# Nanobody substitutions at the surface of a Synergistales cupin

The nanobody covered a patch of strands and loops on the Cupin 2 conserved barrel domain protein from Synergistales. This surface offered exposed backbone for hydrogen bonding, several acidic side chains, and tyrosine, histidine and isoleucine residues to pack against. All structures and effects described here were computed with a prediction model, not measured, and real binding may differ.

Target sequence: MIVKATEQHKVKREALRGGVGSALFGYVVSPGEGREGSRFQMVARIEIEPGASIGYHAHESDEEIYIILSGEGIYNDNGIETRVRPGDTAIAFRGESHGIRNAGDDTLVFWAIIAA

Starting nanobody: QVQLVESGGGLVQAGGSLRLSCTASGYTGVFTAMAWYRQAPGKERELVAAINSLGRTKYADSVKGRFTISRDNTKNTVSLQMDSLKPEDTAVYYCNAKQWKIGSWTKNDFWGQGTQVTVSS

Folding the sequences together gives this model.
Amino acid sequence: MIVKATEQHKVKREALRGGVGSALFGYVVSPGEGREGSRFQMVARIEIEPGASIGYHAHESDEEIYIILSGEGIYNDNGIETRVRPGDTAIAFRGESHGIRNAGDDTLVFWAIIAA
Amino acid sequence: QVQLVESGGGLVQAGGSLRLSCTASGYTGVFTAMAWYRQAPGKERELVAAINSLGRTKYADSVKGRFTISRDNTKNTVSLQMDSLKPEDTAVYYCNAKQWKIGSWTKNDFWGQGTQVTVSS
């Protein structure tokens, strides 16, 4: 299956996971709309403006990958904050917690993938 | 009241070793992360090493391979083994503990009063 960049479902989310500001989601696989038998729960391109964040949250029954495309962020890896840059990949495995904030001057853009 | 108390600082010759220890009191949970920071005269406070409750670590480049951070979650202690000490490691070392709140963008930061480490040549 191919989803063209122009066919992504755009949704603006506010205060995601208790974060600051808003995030723009371009869904490829929307939560609850995945293919039967697929482990992919969500696939989205996410844009976060300067000063905005996705709050610190747990993955108890799934796991999540962020793949950084552009901009710079501060990734919270189970309480340790680390700068992330284009090409970096961050993973929250089942039972882990994470968050991300845009501490830079440009839009932070990354792919997010949730697997069950 | 959460209190962090450092110990193990002192005077040591270059190439020597010290072990810093820090114990948190007045907290019954497990801190999300614990860390050591240092501040030399005329310089800004800098991260030396951090460790989360899962045992993942982060080190400043200047200490990597020489310093080892560890923690005991059941006693709320964090330690820093400092080997191959150099005069530029001379600083006040501060214990830090962080508790990140699930479902928010807030944390509680707790700091010790600091312990002096002096490395003579």

Residues are numbered sequentially along each chain, not by an antibody scheme. In the starting complex, the binder's CDR1 lay against target Gly79. CDR2 followed the target from Asp77 to Glu81 and reached Glu96. CDR3 gathered around target Tyr56 and made backbone hydrogen bonds to that residue, Arg17 and Gly18. Each mutant was made from, and compared with, the best design so far, initially the starting nanobody.

## 1. Position 104

Threonine in place of Ser104 in CDR3 had a neutral predicted effect and was not kept. The serine backbone had hydrogen-bonded to the backbones of target Arg17 and Tyr56. Threonine held only the Tyr56 bond, suggesting that the Arg17 bond could be lost at little cost.

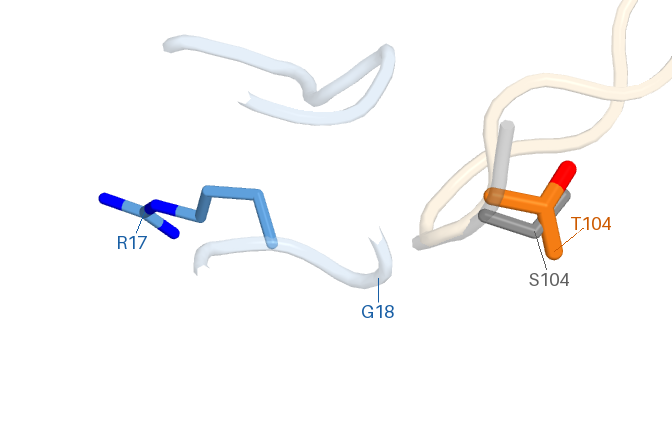
Threonine (new side chain, orange) in place of binder Ser104 (old side chain, gray), with target Arg17 and Gly18 in blue. Each close-up shows one of several predicted models, with close polar atoms joined by dashes; the text follows the consensus of the predictions, so the two can differ.

## 2. Positions 56, 103 and 104

With lysine in place of Arg56, serine in place of Gly103 and asparagine in place of Ser104, the predicted effect was strongly negative. Arg56 in CDR2 had formed salt bridges with target Asp77 and Glu96, and both CDR3 residues had bonded to target backbone. The mutant could not be placed reliably on the target and was discarded, with no single substitution identifiable as the cause.

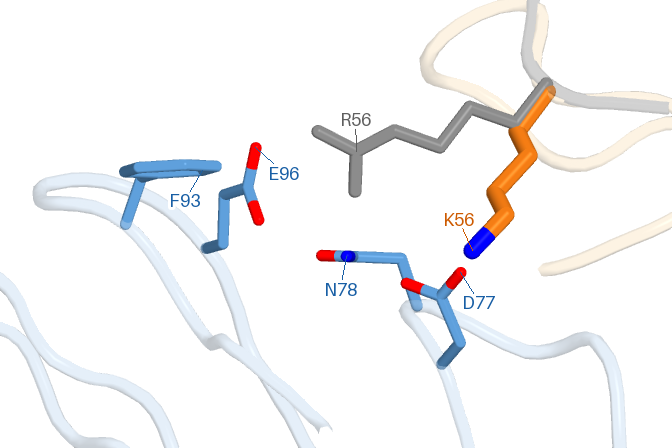
Lysine in place of binder Arg56, overlaid on the earlier pose near target Asp77 and Glu96.

## 3. Positions 32 and 58

Valine in place of Thr32 and threonine in place of Lys58 had a large negative predicted effect. Thr32 in CDR1 had rested on target Gly79, while Lys58 in CDR2 had lain along target Ile80 and bonded to the Glu81 backbone. Threonine may be too short for that role, but no dependable complex emerged to show it. Neither substitution was kept.

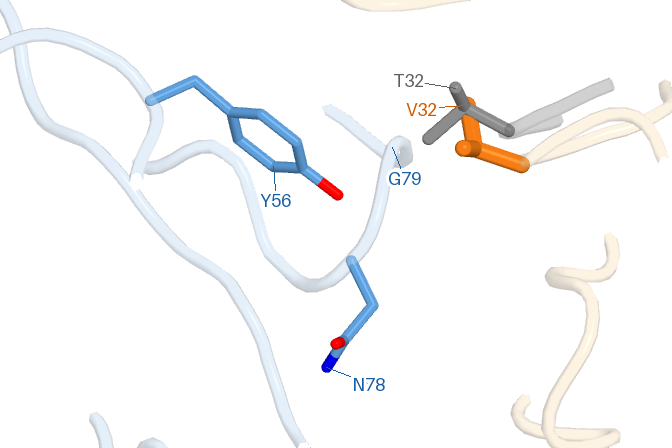
Valine in place of binder Thr32, beside target Tyr56, Asn78 and Gly79.

## 4. Positions 50 and 54

The predicted effect of leucine in place of Ala50 and isoleucine in place of Leu54 was negative, and both were dropped. These CDR2 positions kept their target partners, Ile80 for the first and Asn78 and Glu96 for the second. However, binder Thr32 and Ala33 lost contact with target Gly79, possibly because added bulk displaced CDR1.

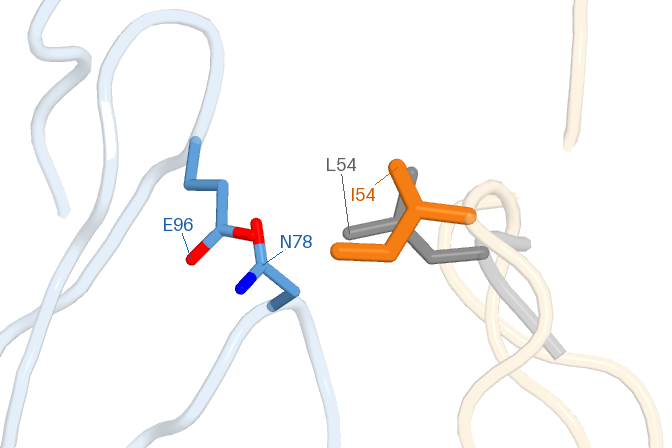
Isoleucine in place of binder Leu54, with target Asn78 and Glu96.

## 5. Positions 32 and 104

Serine in place of Thr32, paired with threonine in place of Ser104, had a negative predicted effect and was set aside. Lacking threonine's methyl group, Ser32 only grazed target Gly79, and Thr104 again lost the bond to target Arg17. Because Thr104 alone had been neutral, the cost probably came from Ser32 or from the combination.

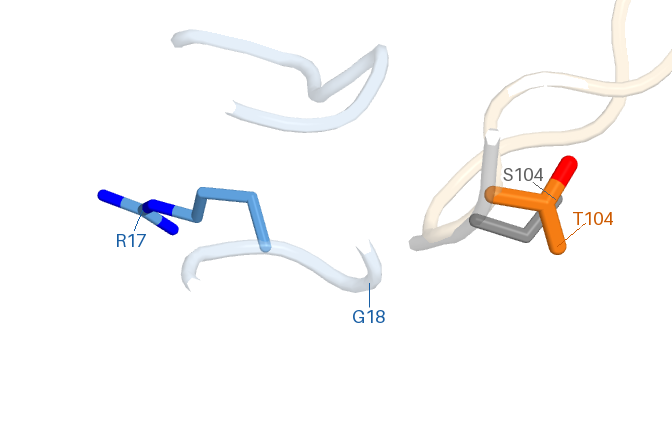
Threonine in place of binder Ser104, near target Arg17 and Gly18.

## 6. Position 104

For leucine in place of Ser104, the predicted effect was negative, so serine stayed. Both backbone hydrogen bonds disappeared, leaving only faint contact with target Gly18 and Tyr56. The larger side chain may have kept this part of CDR3 from approaching the Tyr56 backbone, which threonine had still reached.

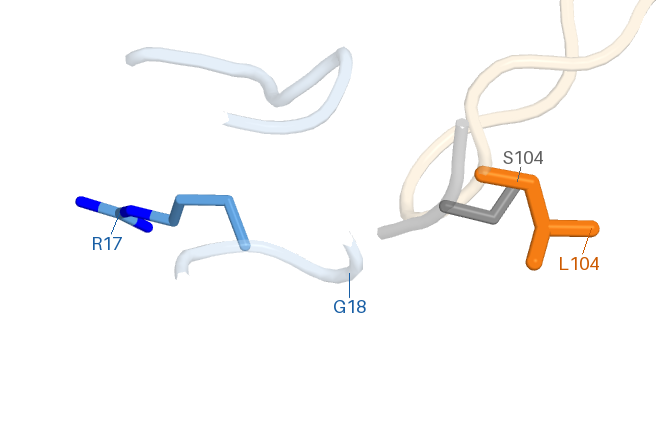
Leucine in place of binder Ser104, near target Arg17 and Gly18.

## 7. Position 58

Histidine in place of Lys58 gave a negative predicted effect and was not adopted. The hydrogen bond to the target's Glu81 backbone was lost, and packing against Ile80 became marginal. A short, rigid ring apparently could not follow the path of the flexible lysine chain.

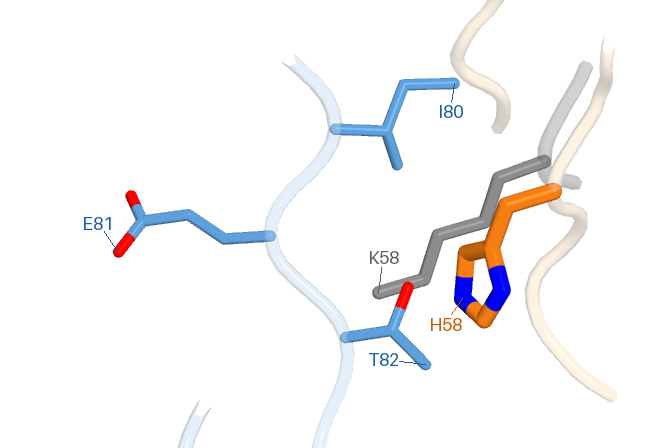
Histidine in place of binder Lys58, with target Ile80, Glu81 and Thr82.

## 8. Position 102

Leucine in place of Ile102 had a positive predicted effect. This CDR3 residue still packed against target Tyr56 and His57 and now also reached Ala58. Moving the branch point one carbon outward probably improved the fit without changing size or polarity. The mutant became the best design so far.

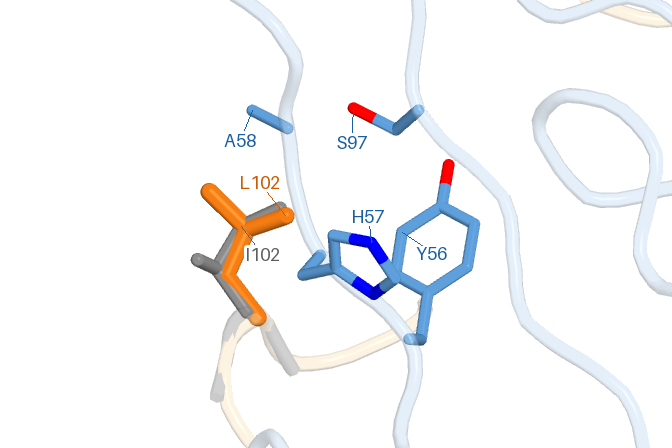
Leucine in place of binder Ile102, among target Tyr56, His57, Ala58 and Ser97.

## 9. Positions 56 and 102

Combining leucine in place of Arg56 with phenylalanine in place of Leu102 produced a strongly negative predicted effect. The binder's placement became uncertain, and the mutant was discarded. Leucine cannot form the salt bridges to target Asp77 and Glu96, and phenylalanine may have crowded target Tyr56 and His57, but their contributions could not be separated.

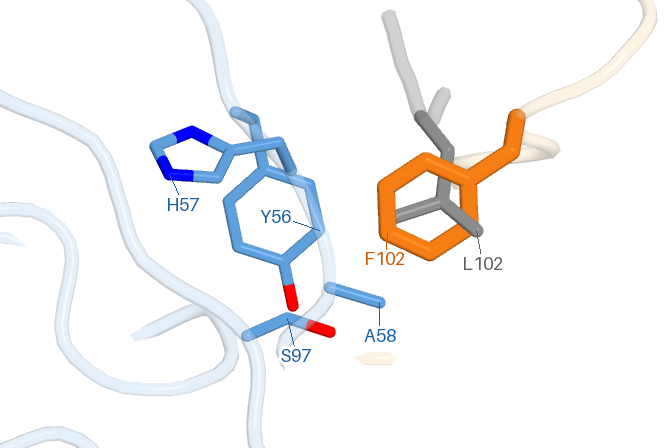
Phenylalanine in place of binder Leu102, overlaid on the earlier pose near target Tyr56, His57 and Ala58.

## 10. Position 103

The predicted effect of tyrosine in place of Gly103 was neutral, and glycine remained. The backbone bond to target Tyr56 persisted, and the ring added packing against target Arg17 and His57. The position evidently had room for a large side chain, although the extra contact brought no clear benefit.

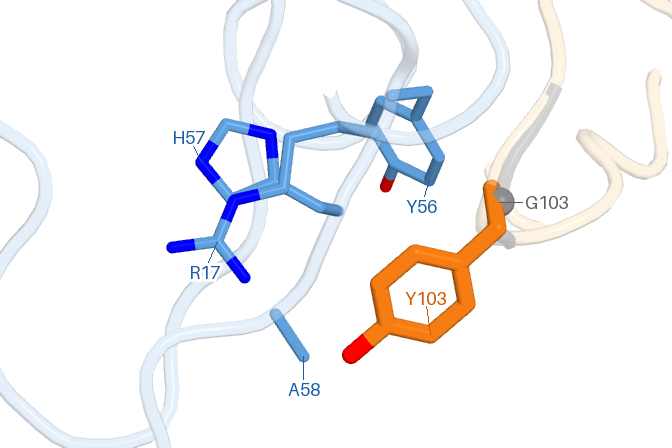
Tyrosine in place of binder Gly103, with target Arg17, Tyr56 and His57.

## 11. Position 50

On its own, leucine in place of Ala50 had a negative predicted effect and was rejected. It still touched target Ile80, but binder Thr32 and Ala33 again lost target Gly79, and the hydrogen bond from binder Asn52 moved from the target's Asp77 backbone to that of Asn78. This supported the idea that bulk here shifts neighbouring contacts.

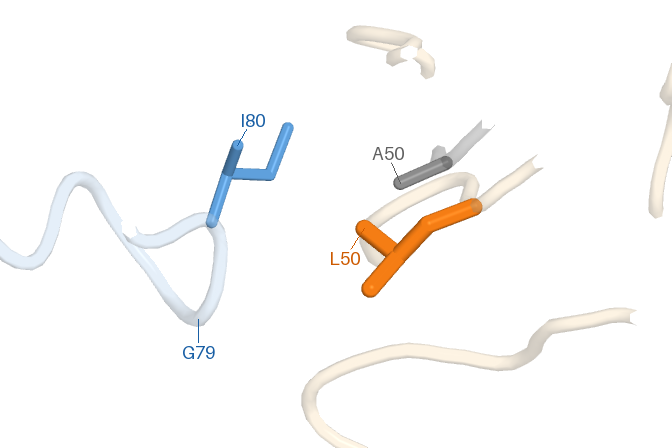
Leucine in place of binder Ala50, beside target Gly79 and Ile80.

## 12. Positions 56, 102 and 103

This mutant carried tyrosine in place of Arg56, glutamine in place of Leu102 and leucine in place of Gly103, and its predicted effect was strongly negative. Binder Gln102 added hydrogen bonds to target Ser97 and the Ala58 backbone, and Leu103 added packing against target Arg17. The new tyrosine, however, offered only packing and a hydrogen bond to target Glu96 where arginine had formed salt bridges. Losing that charge pairing plausibly outweighed the gains, though it was not tested alone. None was retained.

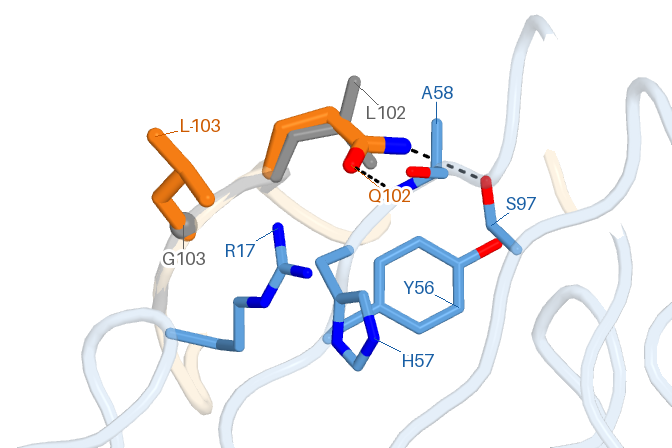
Glutamine and leucine in place of binder Leu102 and Gly103, with target Arg17, Tyr56, Ala58 and Ser97.

## 13. Positions 32 and 56

With valine in place of Thr32 and tyrosine in place of Arg56, the predicted effect was again strongly negative, and both were dropped. No trustworthy arrangement of the complex was found. The substitutions altered a residue resting on target Gly79 and removed the charge facing target Asp77 and Glu96, and either could have contributed.

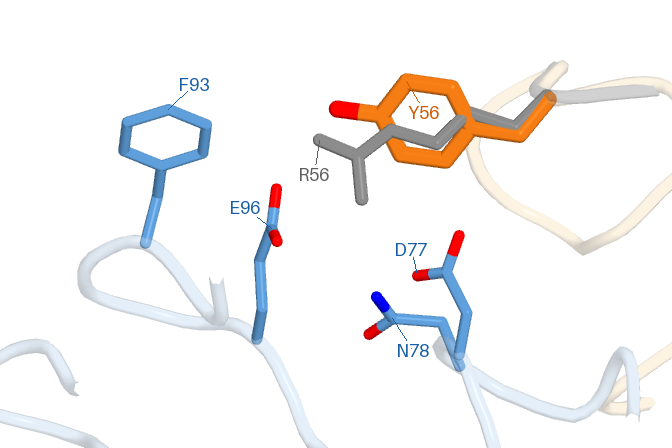
Tyrosine in place of binder Arg56, overlaid on the earlier pose near target Asp77 and Glu96.

## 14. Position 50

Arginine in place of Ala50 had a large negative predicted effect and was discarded. Alanine had fitted against target Ile80, whereas the mutant had no well-defined position on the target. A long, charged side chain probably suited this tight, nonpolar contact even less than leucine had.

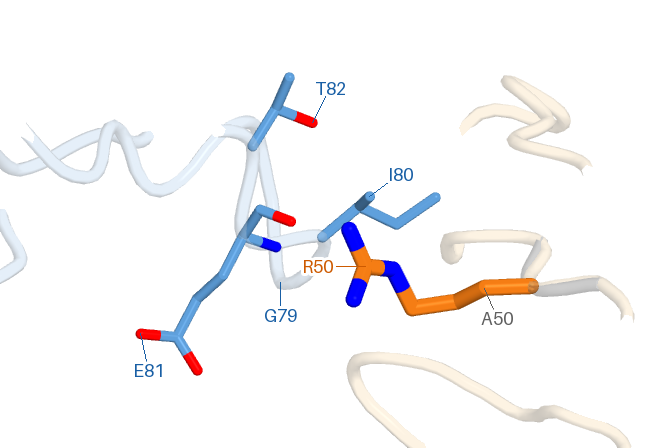
Arginine in place of binder Ala50, overlaid on the earlier pose near target Gly79 through Thr82.

## 15. Positions 54, 103 and 104

Together, tyrosine in place of Leu54, asparagine in place of Gly103 and proline in place of Ser104 had a strongly negative predicted effect and were not kept. Leu54 had contacted target Asn78 and Glu96, and the other two had bonded to the target's Tyr56 backbone. Proline, which is rigid and lacks an amide hydrogen, may have disrupted that pairing, but the modelled complex was too uncertain to tell.

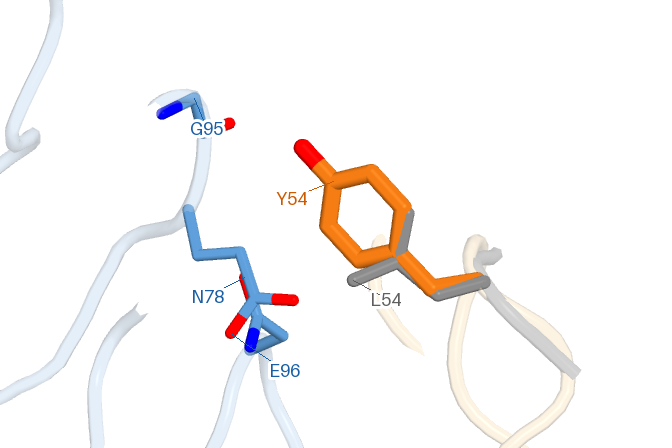
Tyrosine in place of binder Leu54, overlaid on the earlier pose near target Asn78, Gly95 and Glu96.

## 16. Position 100

For tyrosine in place of Trp100 in CDR3, the predicted effect was negative, so tryptophan stayed. Tyrosine still met target Tyr56, Asn76 and Gly79 but no longer reached Glu81. The broader indole ring seemed better suited to spanning this surface.

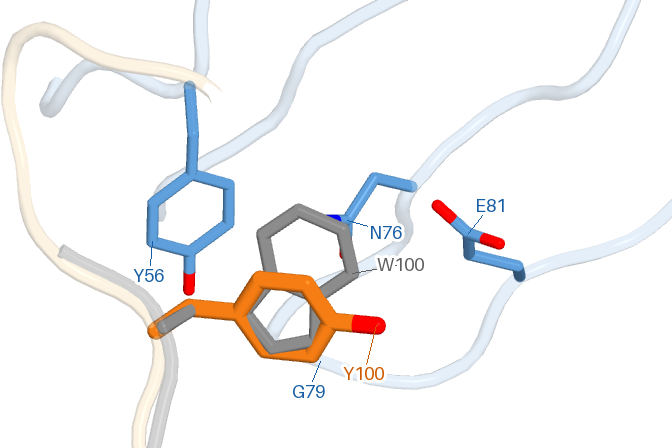
Tyrosine in place of binder Trp100, with target Tyr56, Asn76, Gly79 and Glu81.

## 17. Positions 54 and 103

Valine in place of Leu54 and aspartate in place of Gly103 gave a positive predicted effect. Val54 touched target Asn78 but not Glu96, Asp103 kept the backbone bond to target Tyr56, and binder Trp100 lost contact with target Asn76. These contacts did not explain the gain. Aspartate might be attracted to nearby target Arg17, although no salt bridge appeared. Both substitutions entered the best design so far.

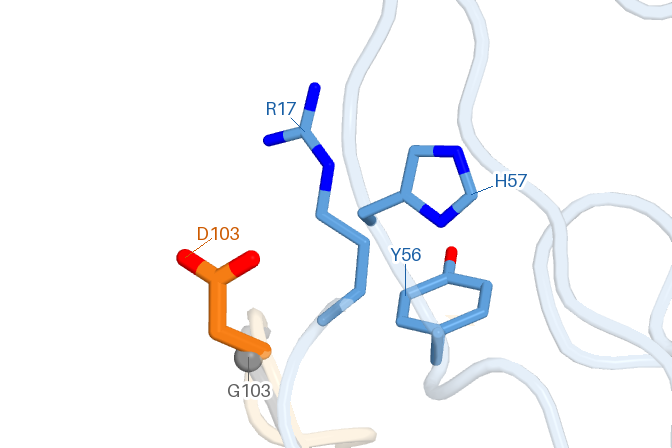
Aspartate in place of binder Gly103, near target Arg17, Tyr56 and His57.

## 18. Positions 33, 51 and 58

The predicted effect of valine in place of Ala33, alanine in place of Ile51 and glutamine in place of Lys58 was positive, and all three were carried forward. Val33 stayed against target Gly79 while binder Thr32 loosened from it, and position 51 remained peripheral. Gln58 preserved the packing against target Ile80 and the bond to the Glu81 backbone, suggesting that reach mattered more than charge. The contacts did not reveal which substitution helped.

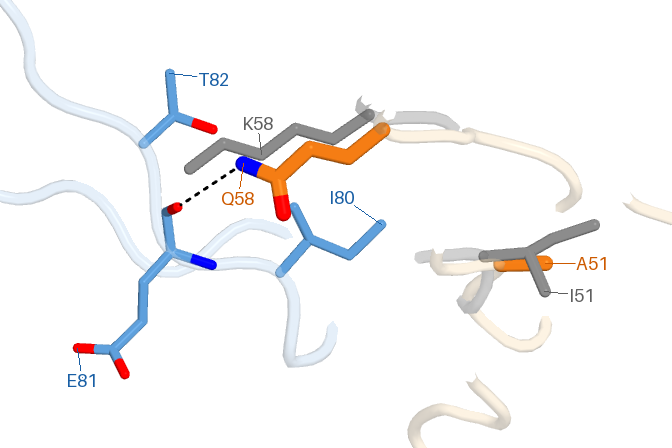
Glutamine and alanine in place of binder Lys58 and Ile51, with target Ile80, Glu81 and Thr82.

## 19. Positions 32 and 104

Asparagine in place of Thr32, with threonine in place of Ser104, had a negative predicted effect and was not kept. Asn32 turned a glancing contact with target Tyr56 into a hydrogen bond, and Thr104 retained both backbone bonds this time. Binder Val33 and Trp105 also gained packing against target Ile80 and Ile54, respectively, so the contacts left the decline unexplained.

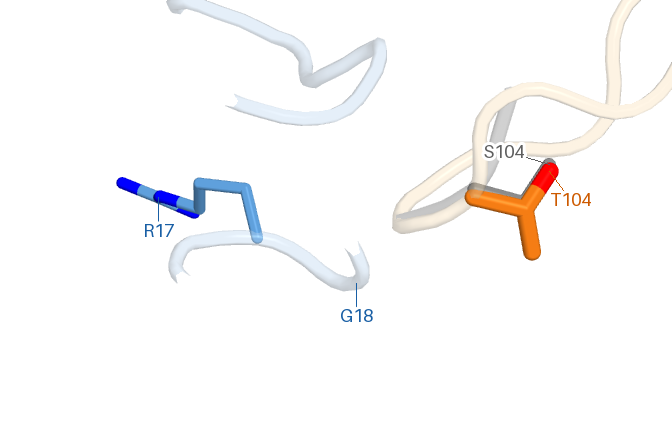
Threonine in place of binder Ser104, beside target Arg17 and Gly18.

## The best design and what the predictions favored

Mutant 18 was the best overall, carrying Val33, Ala51, Val54, Gln58, Leu102 and Asp103. Relative to the starting nanobody, their combined predicted effect was strongly positive, and the interface was modelled with confidence.

Final nanobody: QVQLVESGGGLVQAGGSLRLSCTASGYTGVFTVMAWYRQAPGKERELVAAANSVGRTQYADSVKGRFTISRDNTKNTVSLQMDSLKPEDTAVYYCNAKQWKLDSWTKNDFWGQGTQVTVSS

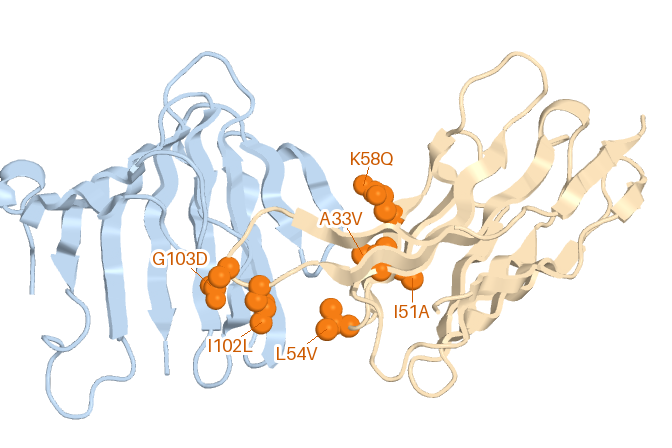
The whole final complex, with the target in pale blue, the binder in pale orange and the substituted side chains as orange spheres.

In CDR2, the predictions favored keeping Arg56 opposite the target's acidic Asp77 and Glu96. Every mutant lacking it fared far worse, although each carried other substitutions too. Binder Asn52, never varied, bonded to the target's Asp77 backbone. Beside target Ile80, position 50 favored small alanine over leucine or arginine, and position 58 favored a flexible hydrogen-bond donor, glutamine or lysine, over histidine. Valine suited binder positions 33 and 54, and no mutant replacing Thr32 improved the design.

In CDR3, the predictions favored the broad ring of Trp100 and the aliphatic Leu102 against target Tyr56, with positions 103 and 104 pairing with its backbone. Position 103 accepted glycine, tyrosine or aspartate, whereas 104 was best left as serine, avoiding leucine and probably proline. The unvaried Trp105 covered the target strand around Ile100 and Arg101. Overall, the predictions favored preserving the salt bridges and backbone pairing while making modest changes in shape, and extra contacts alone did not ensure a better design.